Q: The target is a DUF4440 domain-containing protein from a Gemmatimonadota bacterium.

Target sequence: MLAYLVVAATLLAPRPASPPAPDSAETIRSVLAFEDGRFAAMVRADTTWLRDALAEDLSYVHTSARSETKAQYLESVGSHRLHYEAFTPGERRVRLLSAAAAVVAGLAHARVESGGQLVEIDVRYLAVYERVGARWRFVAWQTTRVP

Starting minibinder: MAYAIPLDPDFELIVELSDDGRATLYVVDRDGRIRLRGEAPAEVLSYVRSEEGRRRLLEALRR

Modelled complex:
């Protein structure tokens, strides 16, 4: 009980935070912001944004185990054969493999229209991102449906 | 290793764990700005995963 009150007071009190390694904090925030932008672009079907953000050798695996290349994924999104009405991540775990490579593991809720039917599912996902200079690219996606 | 925990649509908490049993905490807004920063024992992770912990953080941000 007191430990939780001390934690809340610690977050509220003005005191110098112990700095993380400068690159790790920025890298973590930037990859999470990039992933947020990617999910939003997917829901908007913004294939222009996605084309710039996706790696040329993207590996995208759906919960069905069906795999798509970058070109196939962009065509699926742009044609609305797969239309995401929402894709909402919950808690995410970020592992920095380097200053230029990150793995994000998350749980997400999806509302997706396929074949004229709206389907709601939960997925656990693993996403891989690579950074060249200041730019992130989406490299790999693997999902498992949560029953 | 770091964890990103949604607080509400406007704020997300990032908990970066270190090997020495400590954690660095950041609350980040929609624009990517750090609104709160602090450190705590790593056990804080279970508290901030709770509804009470998230609620208290949101209250702090709005005061």
């Amino acid at each position: 009980m007191l430990a939780y009150l001390v934690v809340a007071a610690t977050l509220l009190a003005p005191r110098p935070a112990s700095p993380p390694a400068p690159d790790s904090a920025e890298t973590i925030r930037s990859v999470l912001a990039f992933e947020d932008g990617r999910f939003a672009a997917m829901v908007r079907a913004d294939t222009t944004w996605l084309r710039d953000a996706l790696a040329e050798d993207l590996s995208y695996v759906h919960t069905s185990a069906r795999s798509e290349t970058k070109a196939q994924y962009l065509e699926s999104v742009g044609s609305h054969r797969l239309h995401y009405e929402a894709f909402t991540p919950g808690e995410r775990r970020v592992r920095l493999l380097s200053a230029a490579a990150a793995v994000v593991a998350g749980l997400a809720h999806a509302r997706v229209e396929s074949g004229g039917q709206l389907v709601e599912i939960d997925v656990r996902y693993l996403a891989v991102y690579e950074r060249v200079g200041a730019r992130w690219r989406f490299v790999a996606w693997q999902t498992t449906r949560v029953p | 290793m770091a964890y990103a925990i949604p607080l509400d649509p406007d704020f997300e908490l990032i908990v970066e764990l270190s090997d020495d049993g400590r954690a660095t905490l950041y609350v980040v807004d929609r624009d990517g700005r750090i609104r709160l920063r602090g450190e705590a024992p790593a056990e804080v992770l279970s508290y901030v995963r709770s509804e009470e912990g998230r609620r208290r953080l949101l209250e702090a941000l709005r005061r």

A: All structures and binding outcomes here are computed predictions, not measurements.

Q: Weaker or stronger: the binder with E16W and A60W?

A: Weaker, by prediction. E16 hydrogen-bonds to target S24 and rests against I28. Tryptophan touches both and reaches target P20 but loses the hydrogen bond, while W60 newly meets target L11. Either bulky ring could be responsible. The starting design remains the template, the best design so far.

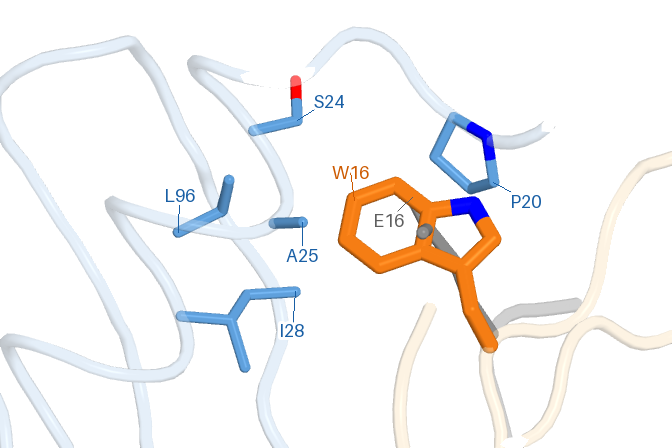
E16W near target P20, S24 and I28, with the old side chain gray, the new one orange and target residues blue. Each close-up shows one of several predicted models, with close polar atoms joined by dashes; the description keeps to bonds found in a majority of the models.

Q: Do A2I, L25E, V28D and E39D make a better or a worse binder?

A: A far worse one in the model, with no reliable bound arrangement. In the template, A2 lies against target I28 and pairs backbones with V94, while binder V28 meets target R29. Crowding at position 2 or the new charges on the third strand could upset that fit.

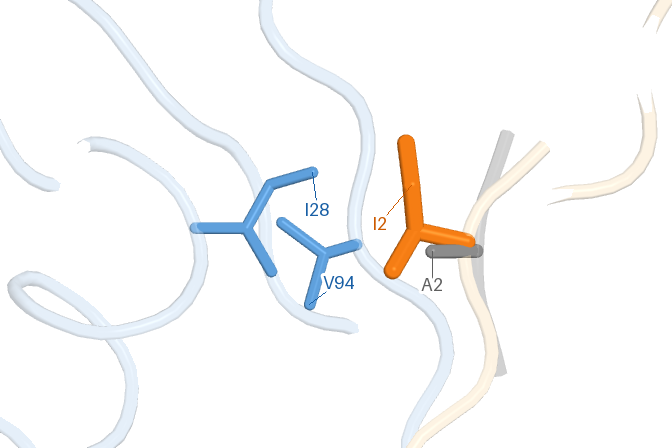
A2I beside target I28 and V94.

Q: Does the candidate with E16D, L36R, R37W and G38F hold onto the target as well as before?

A: Yes, about as well, in a shifted predicted pose. D16 loses the hydrogen bond to target S24, but R36 bonds to the backbone of target T10, L11 and A13. W37 meets target P19, A21 and P22, and F38 meets T10 and L11. Gains and losses may cancel, and the template stays.

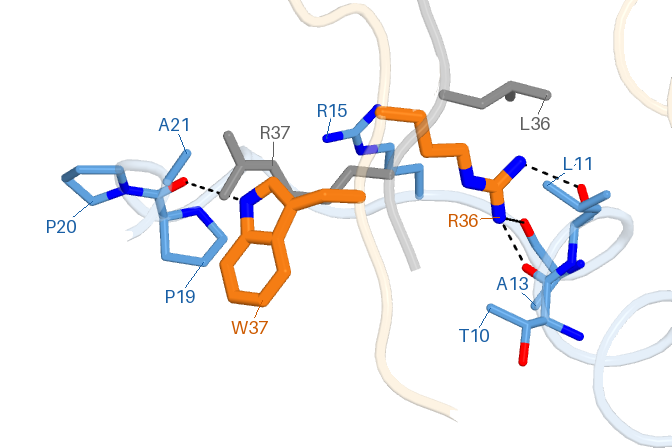
R37W and L36R with target T10, L11, A13, R15, P19 and A21.

Q: What would you anticipate from L36N with V44I?

A: Essentially no change in predicted binding. Neither position has a steady contact beforehand. N36 grazes target L11 and L12, and I44 reaches target V7, while binder I34 leaves target R29. Neither edit is kept.

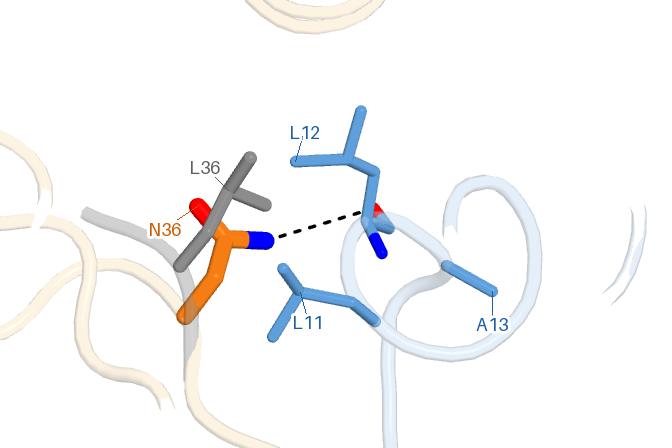
L36N near target L11, L12 and A13.

Q: Weaker or stronger with S46E?

A: Neither, the prediction says. Serine and glutamate alike make no lasting target contact from this spot on the binder's first helix, which probably explains the indifference. The template is unchanged.

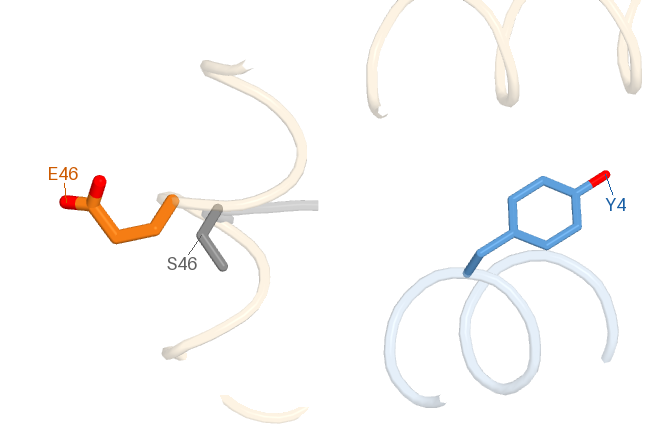
S46E with target Y4.

Q: Is the binder better or worse with Y26N and V48Y?

A: Better, as modelled. Y26 leans on target A25, whereas the smaller asparagine only brushes it, and position 48 has no steady target contact before or after. The contacts don't explain the gain or say which edit supplies it. Both enter the template.

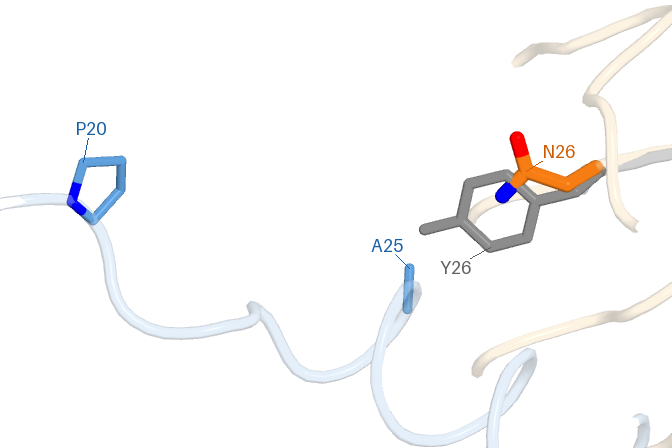
Y26N near target P20 and A25.

Q: Does it hold on as well with M1D, A2G, A4P and V28A?

A: No, its predicted hold is far poorer, and no convincing complex forms. The template's A2 and A4 pair backbones with target V94 and R92. Proline lacks the amide hydrogen used in strand pairing, and glycine loosens strands, so both are suspects. Contacts from binder M1 to target R93 and R95, and from V28 to target R29, are also at stake.

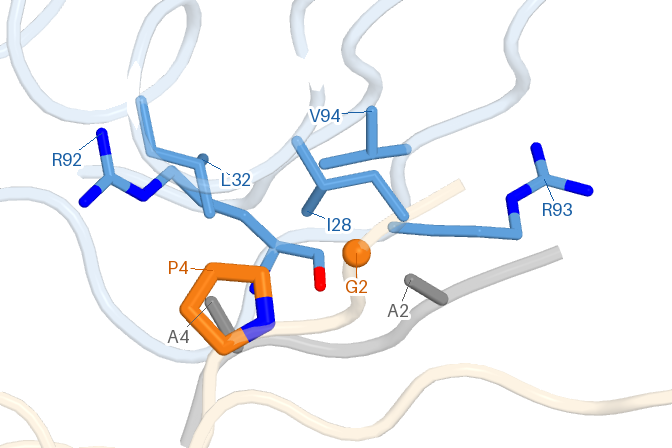
A2G and A4P laid onto the template's pose, with target I28, L32, R92 and V94.

Q: What would you expect from A2I alone?

A: A large predicted decline. Isoleucine keeps alanine's contact with target I28 and its backbone bond to V94, and adds packing against V94. However, binder M1 loses target R95, and E16 loses target I28. The branched side chain may wedge its neighbors away, so the template keeps alanine.

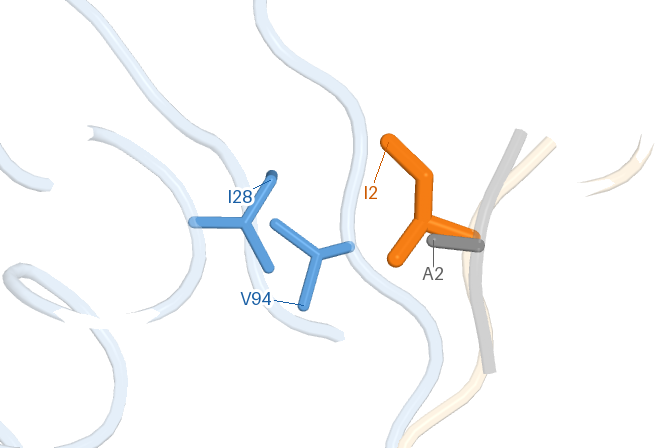
A2I by target I28 and V94, with the old binder laid onto the new pose.

Q: Weaker or stronger with E12R and I14V?

A: Predicted to be weaker. E12 forms a salt bridge with target R92 while sitting near the like-charged D36; arginine reverses this, bridging to D36 near R92. Meanwhile, I14 fits against target R29 and L32, but the shorter valine only skims I28 and L32. Lost packing is a plausible cause, though the edits aren't separated.

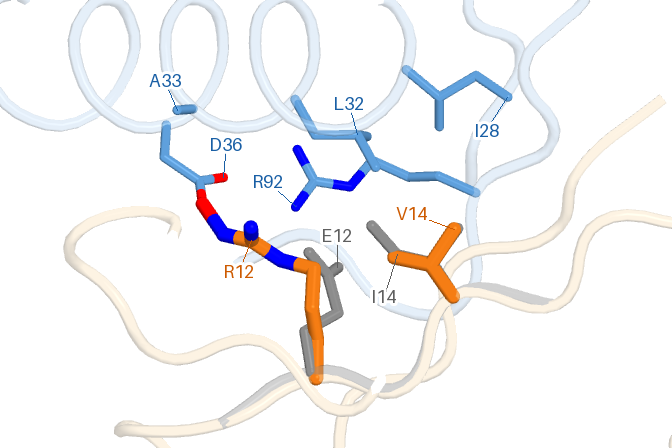
E12R and I14V by target I28, L32, D36 and R92, with the old binder laid onto the new pose.

Q: Does A4N make a better or a worse binder?

A: A far worse one by prediction, without a dependable pose. A4 tucks against target L32 while its backbone bonds to R92. A larger, polar side chain probably fits poorly against that leucine and disturbs the strand pairing.

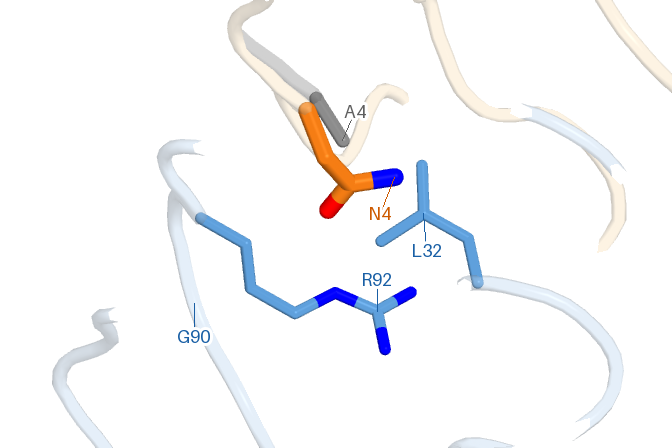
A4N laid onto the template's pose, with target L32, G90 and R92.

Q: Does the candidate with Y3F and R49K hold on as well?

A: No, it is expected to hold less well. F3 still lies against target R93, K49 preserves the salt bridge to target E91, and binder I34 gains target R15. These contacts leave the decline unexplained, and both edits are dropped.

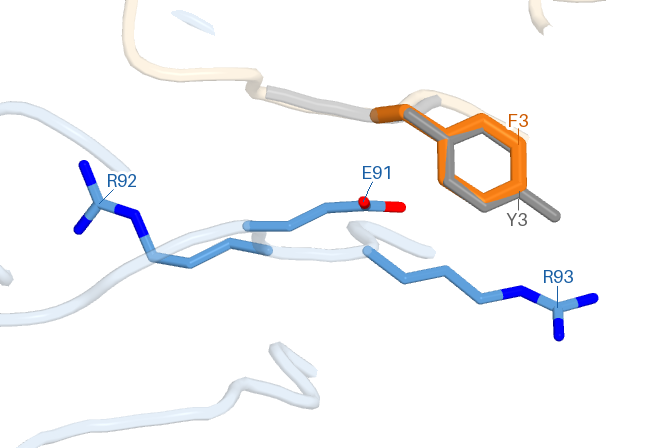
Y3F by target E91, R92 and R93, with the old binder laid onto the new pose.

Q: What outcome would you anticipate for E16Q?

A: Essentially no computed change. Glutamine keeps the hydrogen bond to target S24 and the contact with I28, and also touches A25. The negative charge seems dispensable, though E16 stays in the template.

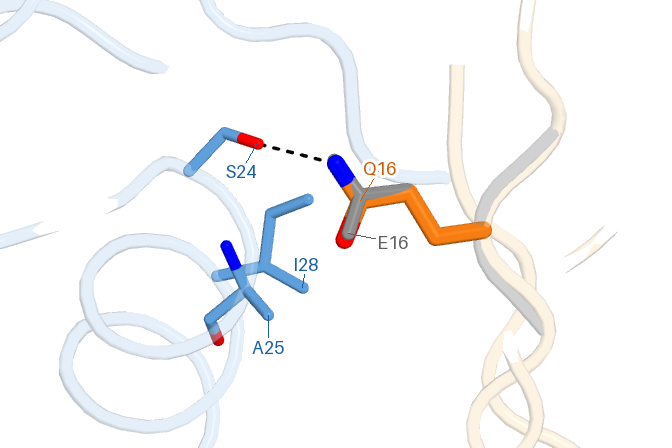
E16Q by target S24, A25 and I28, with the old binder laid onto the new pose.

Q: Weaker or stronger with I5R, E16L, N26M and R49Y?

A: Far weaker in the prediction, which cannot place the binder with confidence. In the template, I5 and R49 both engage target E91, E16 bonds to target S24, and N26 grazes A25. Tyrosine cannot supply R49's salt bridge, nor leucine E16's hydrogen bond, but no single edit can be blamed.

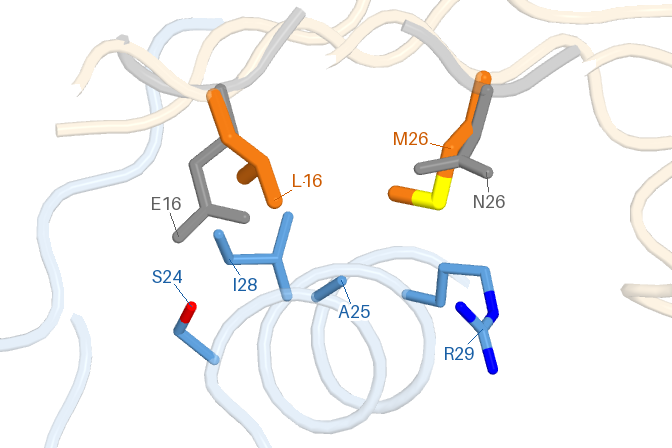
E16L and N26M laid onto the template's pose, with target S24, A25, I28 and R29.

Q: Is the binder better or worse with M1D?

A: Neither; predicted binding stays comparable. Methionine lies along target R93 and R95, and aspartate forms salt bridges with them instead, while binder V28 loses target R29. Arginine offers both a hydrocarbon stem and a charged tip, which may be why either residue suits. M1 stays.

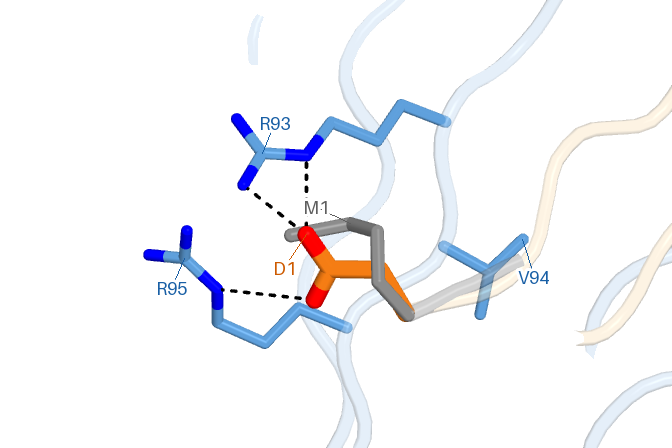
M1D with target R93, V94 and R95.

Q: Does the E16R candidate hold on as well as the template?

A: Yes, about as well in the model, although the pose moves. Arginine rests on target A25 and I28 without the hydrogen bond to S24, and binder V28 loses target R29. That hydrogen bond therefore looks optional. The edit is not carried forward.

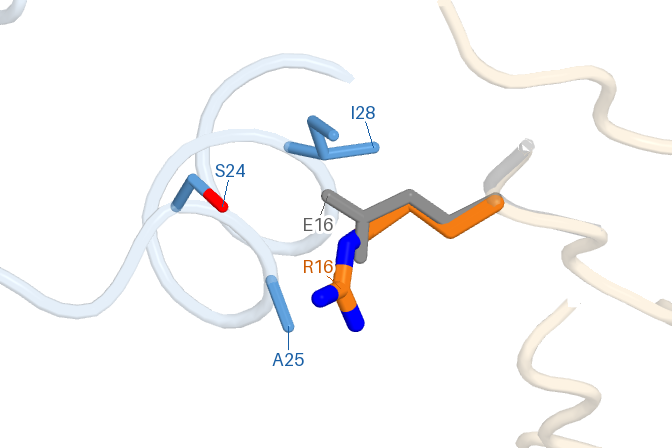
E16R by target S24, A25 and I28, with the old binder laid onto the new pose.

Q: What would you expect from N26L?

A: A predicted improvement. Asparagine hardly reaches target A25, whereas leucine settles against it, plausibly a better match for alanine's methyl group. Binder E16 gains a hydrogen bond to the A25 backbone, and L36 and Y48 reach target L11 and V7, respectively. L26 joins the template.

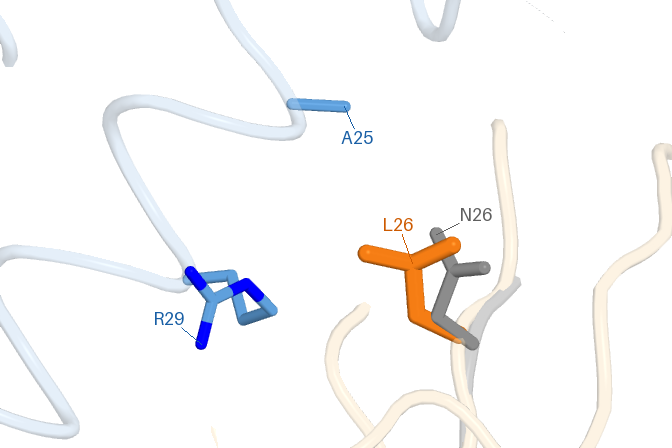
N26L by target A25 and R29, with the old binder laid onto the new pose.

Q: Weaker or stronger with I14V, A40D, R49Q and R63K?

A: Far weaker, as computed, with no trustworthy placement. Valine shortens the side chain facing target R29 and L32, glutamine removes the charge paired with target E91, and D40 puts a charge near target V7. Any of these could contribute; R63 has no steady target contact to lose.

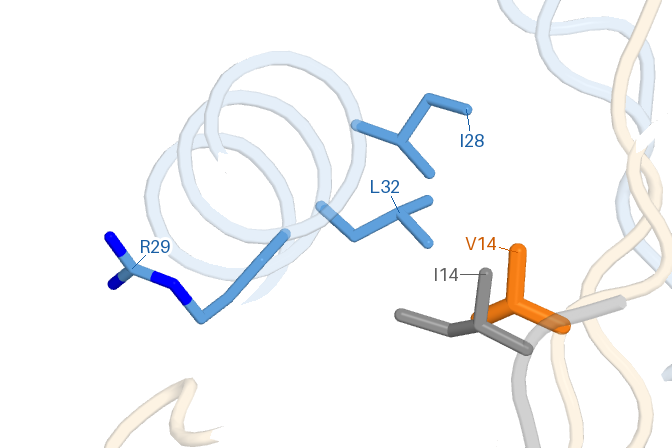
I14V with target I28, R29 and L32.

Q: Do I14Y and L36Q make a better or a worse binder?

A: A far worse one, by prediction. Y14 still meets target R29 and L32, but binder A4 loses L32 and V28 loses R29, as though the ring props the surfaces apart. Q36 also gives up leucine's contact with target L11, so the cause may be shared.

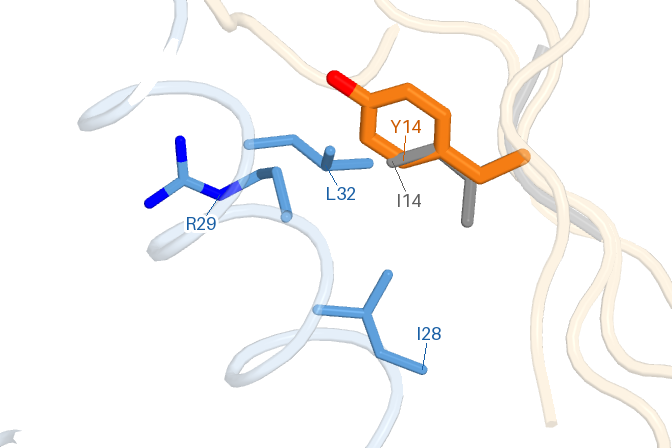
I14Y with target I28, R29 and L32.

Q: Does it hold on as well with E43G, S46E, L57A and L61V?

A: Yes, and the predicted hold is even better. G43 just brushes target Y4, A57 gives up leucine's contact with target L11, and positions 46 and 61 still lack steady contacts. Elsewhere, binder L25 gains target L12, R35 pairs backbones with target R15, L36 moves from target L11 to A13, and Y48 leaves target V7. Smaller helix residues may let this target segment settle differently, but no edit earns the credit alone. All are kept.

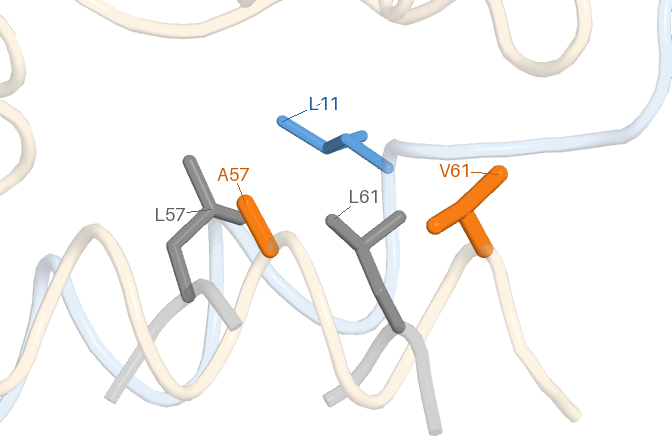
L57A and L61V with target L11.

Q: Which design is best overall?

A: That candidate, which is predicted to bind far better than the start, with a confidently modelled interface. It carries Y26L, E43G, S46E, V48Y, L57A and L61V.

Final sequence: MAYAIPLDPDFELIVELSDDGRATLLVVDRDGRIRLRGEAPAGVLEYYRSEEGRRRALEAVRR

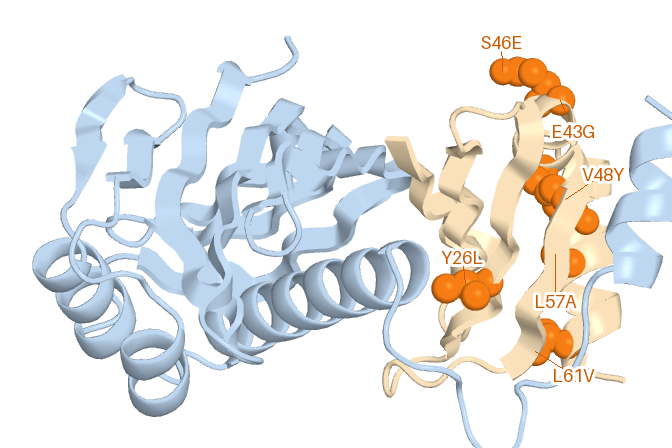
The final complex, with the target pale blue, the binder pale orange and side chains that differ from the start as orange spheres.

Q: What does this target want from a binder?

A: The predictions favor a first strand that pairs with the backbone of target R92 and V94, with small alanines at binder positions 2 and 4 facing I28 and L32. Against the target's helix, they favor medium hydrophobic side chains: I14 on R29 and L32, and L26 on A25. Binder Y3, E12 and R49 look worth retaining opposite target R93, R92 and E91, although none is edited alone. In the final model, binder R35 and R37 also pair backbones with target R15 and A13, while V44, Y47 and Y48 cover the target's helix around Y4, L5 and A8.

There is latitude at binder position 1, which accepts aspartate, and at 16, which accepts glutamine or arginine. The predictions argue against enlarging A2 or A4. Less directly, from combined edits, they also disfavor glycine or proline at those positions, resizing I14, putting acids at 25 and 28, and removing the positive charge at 49.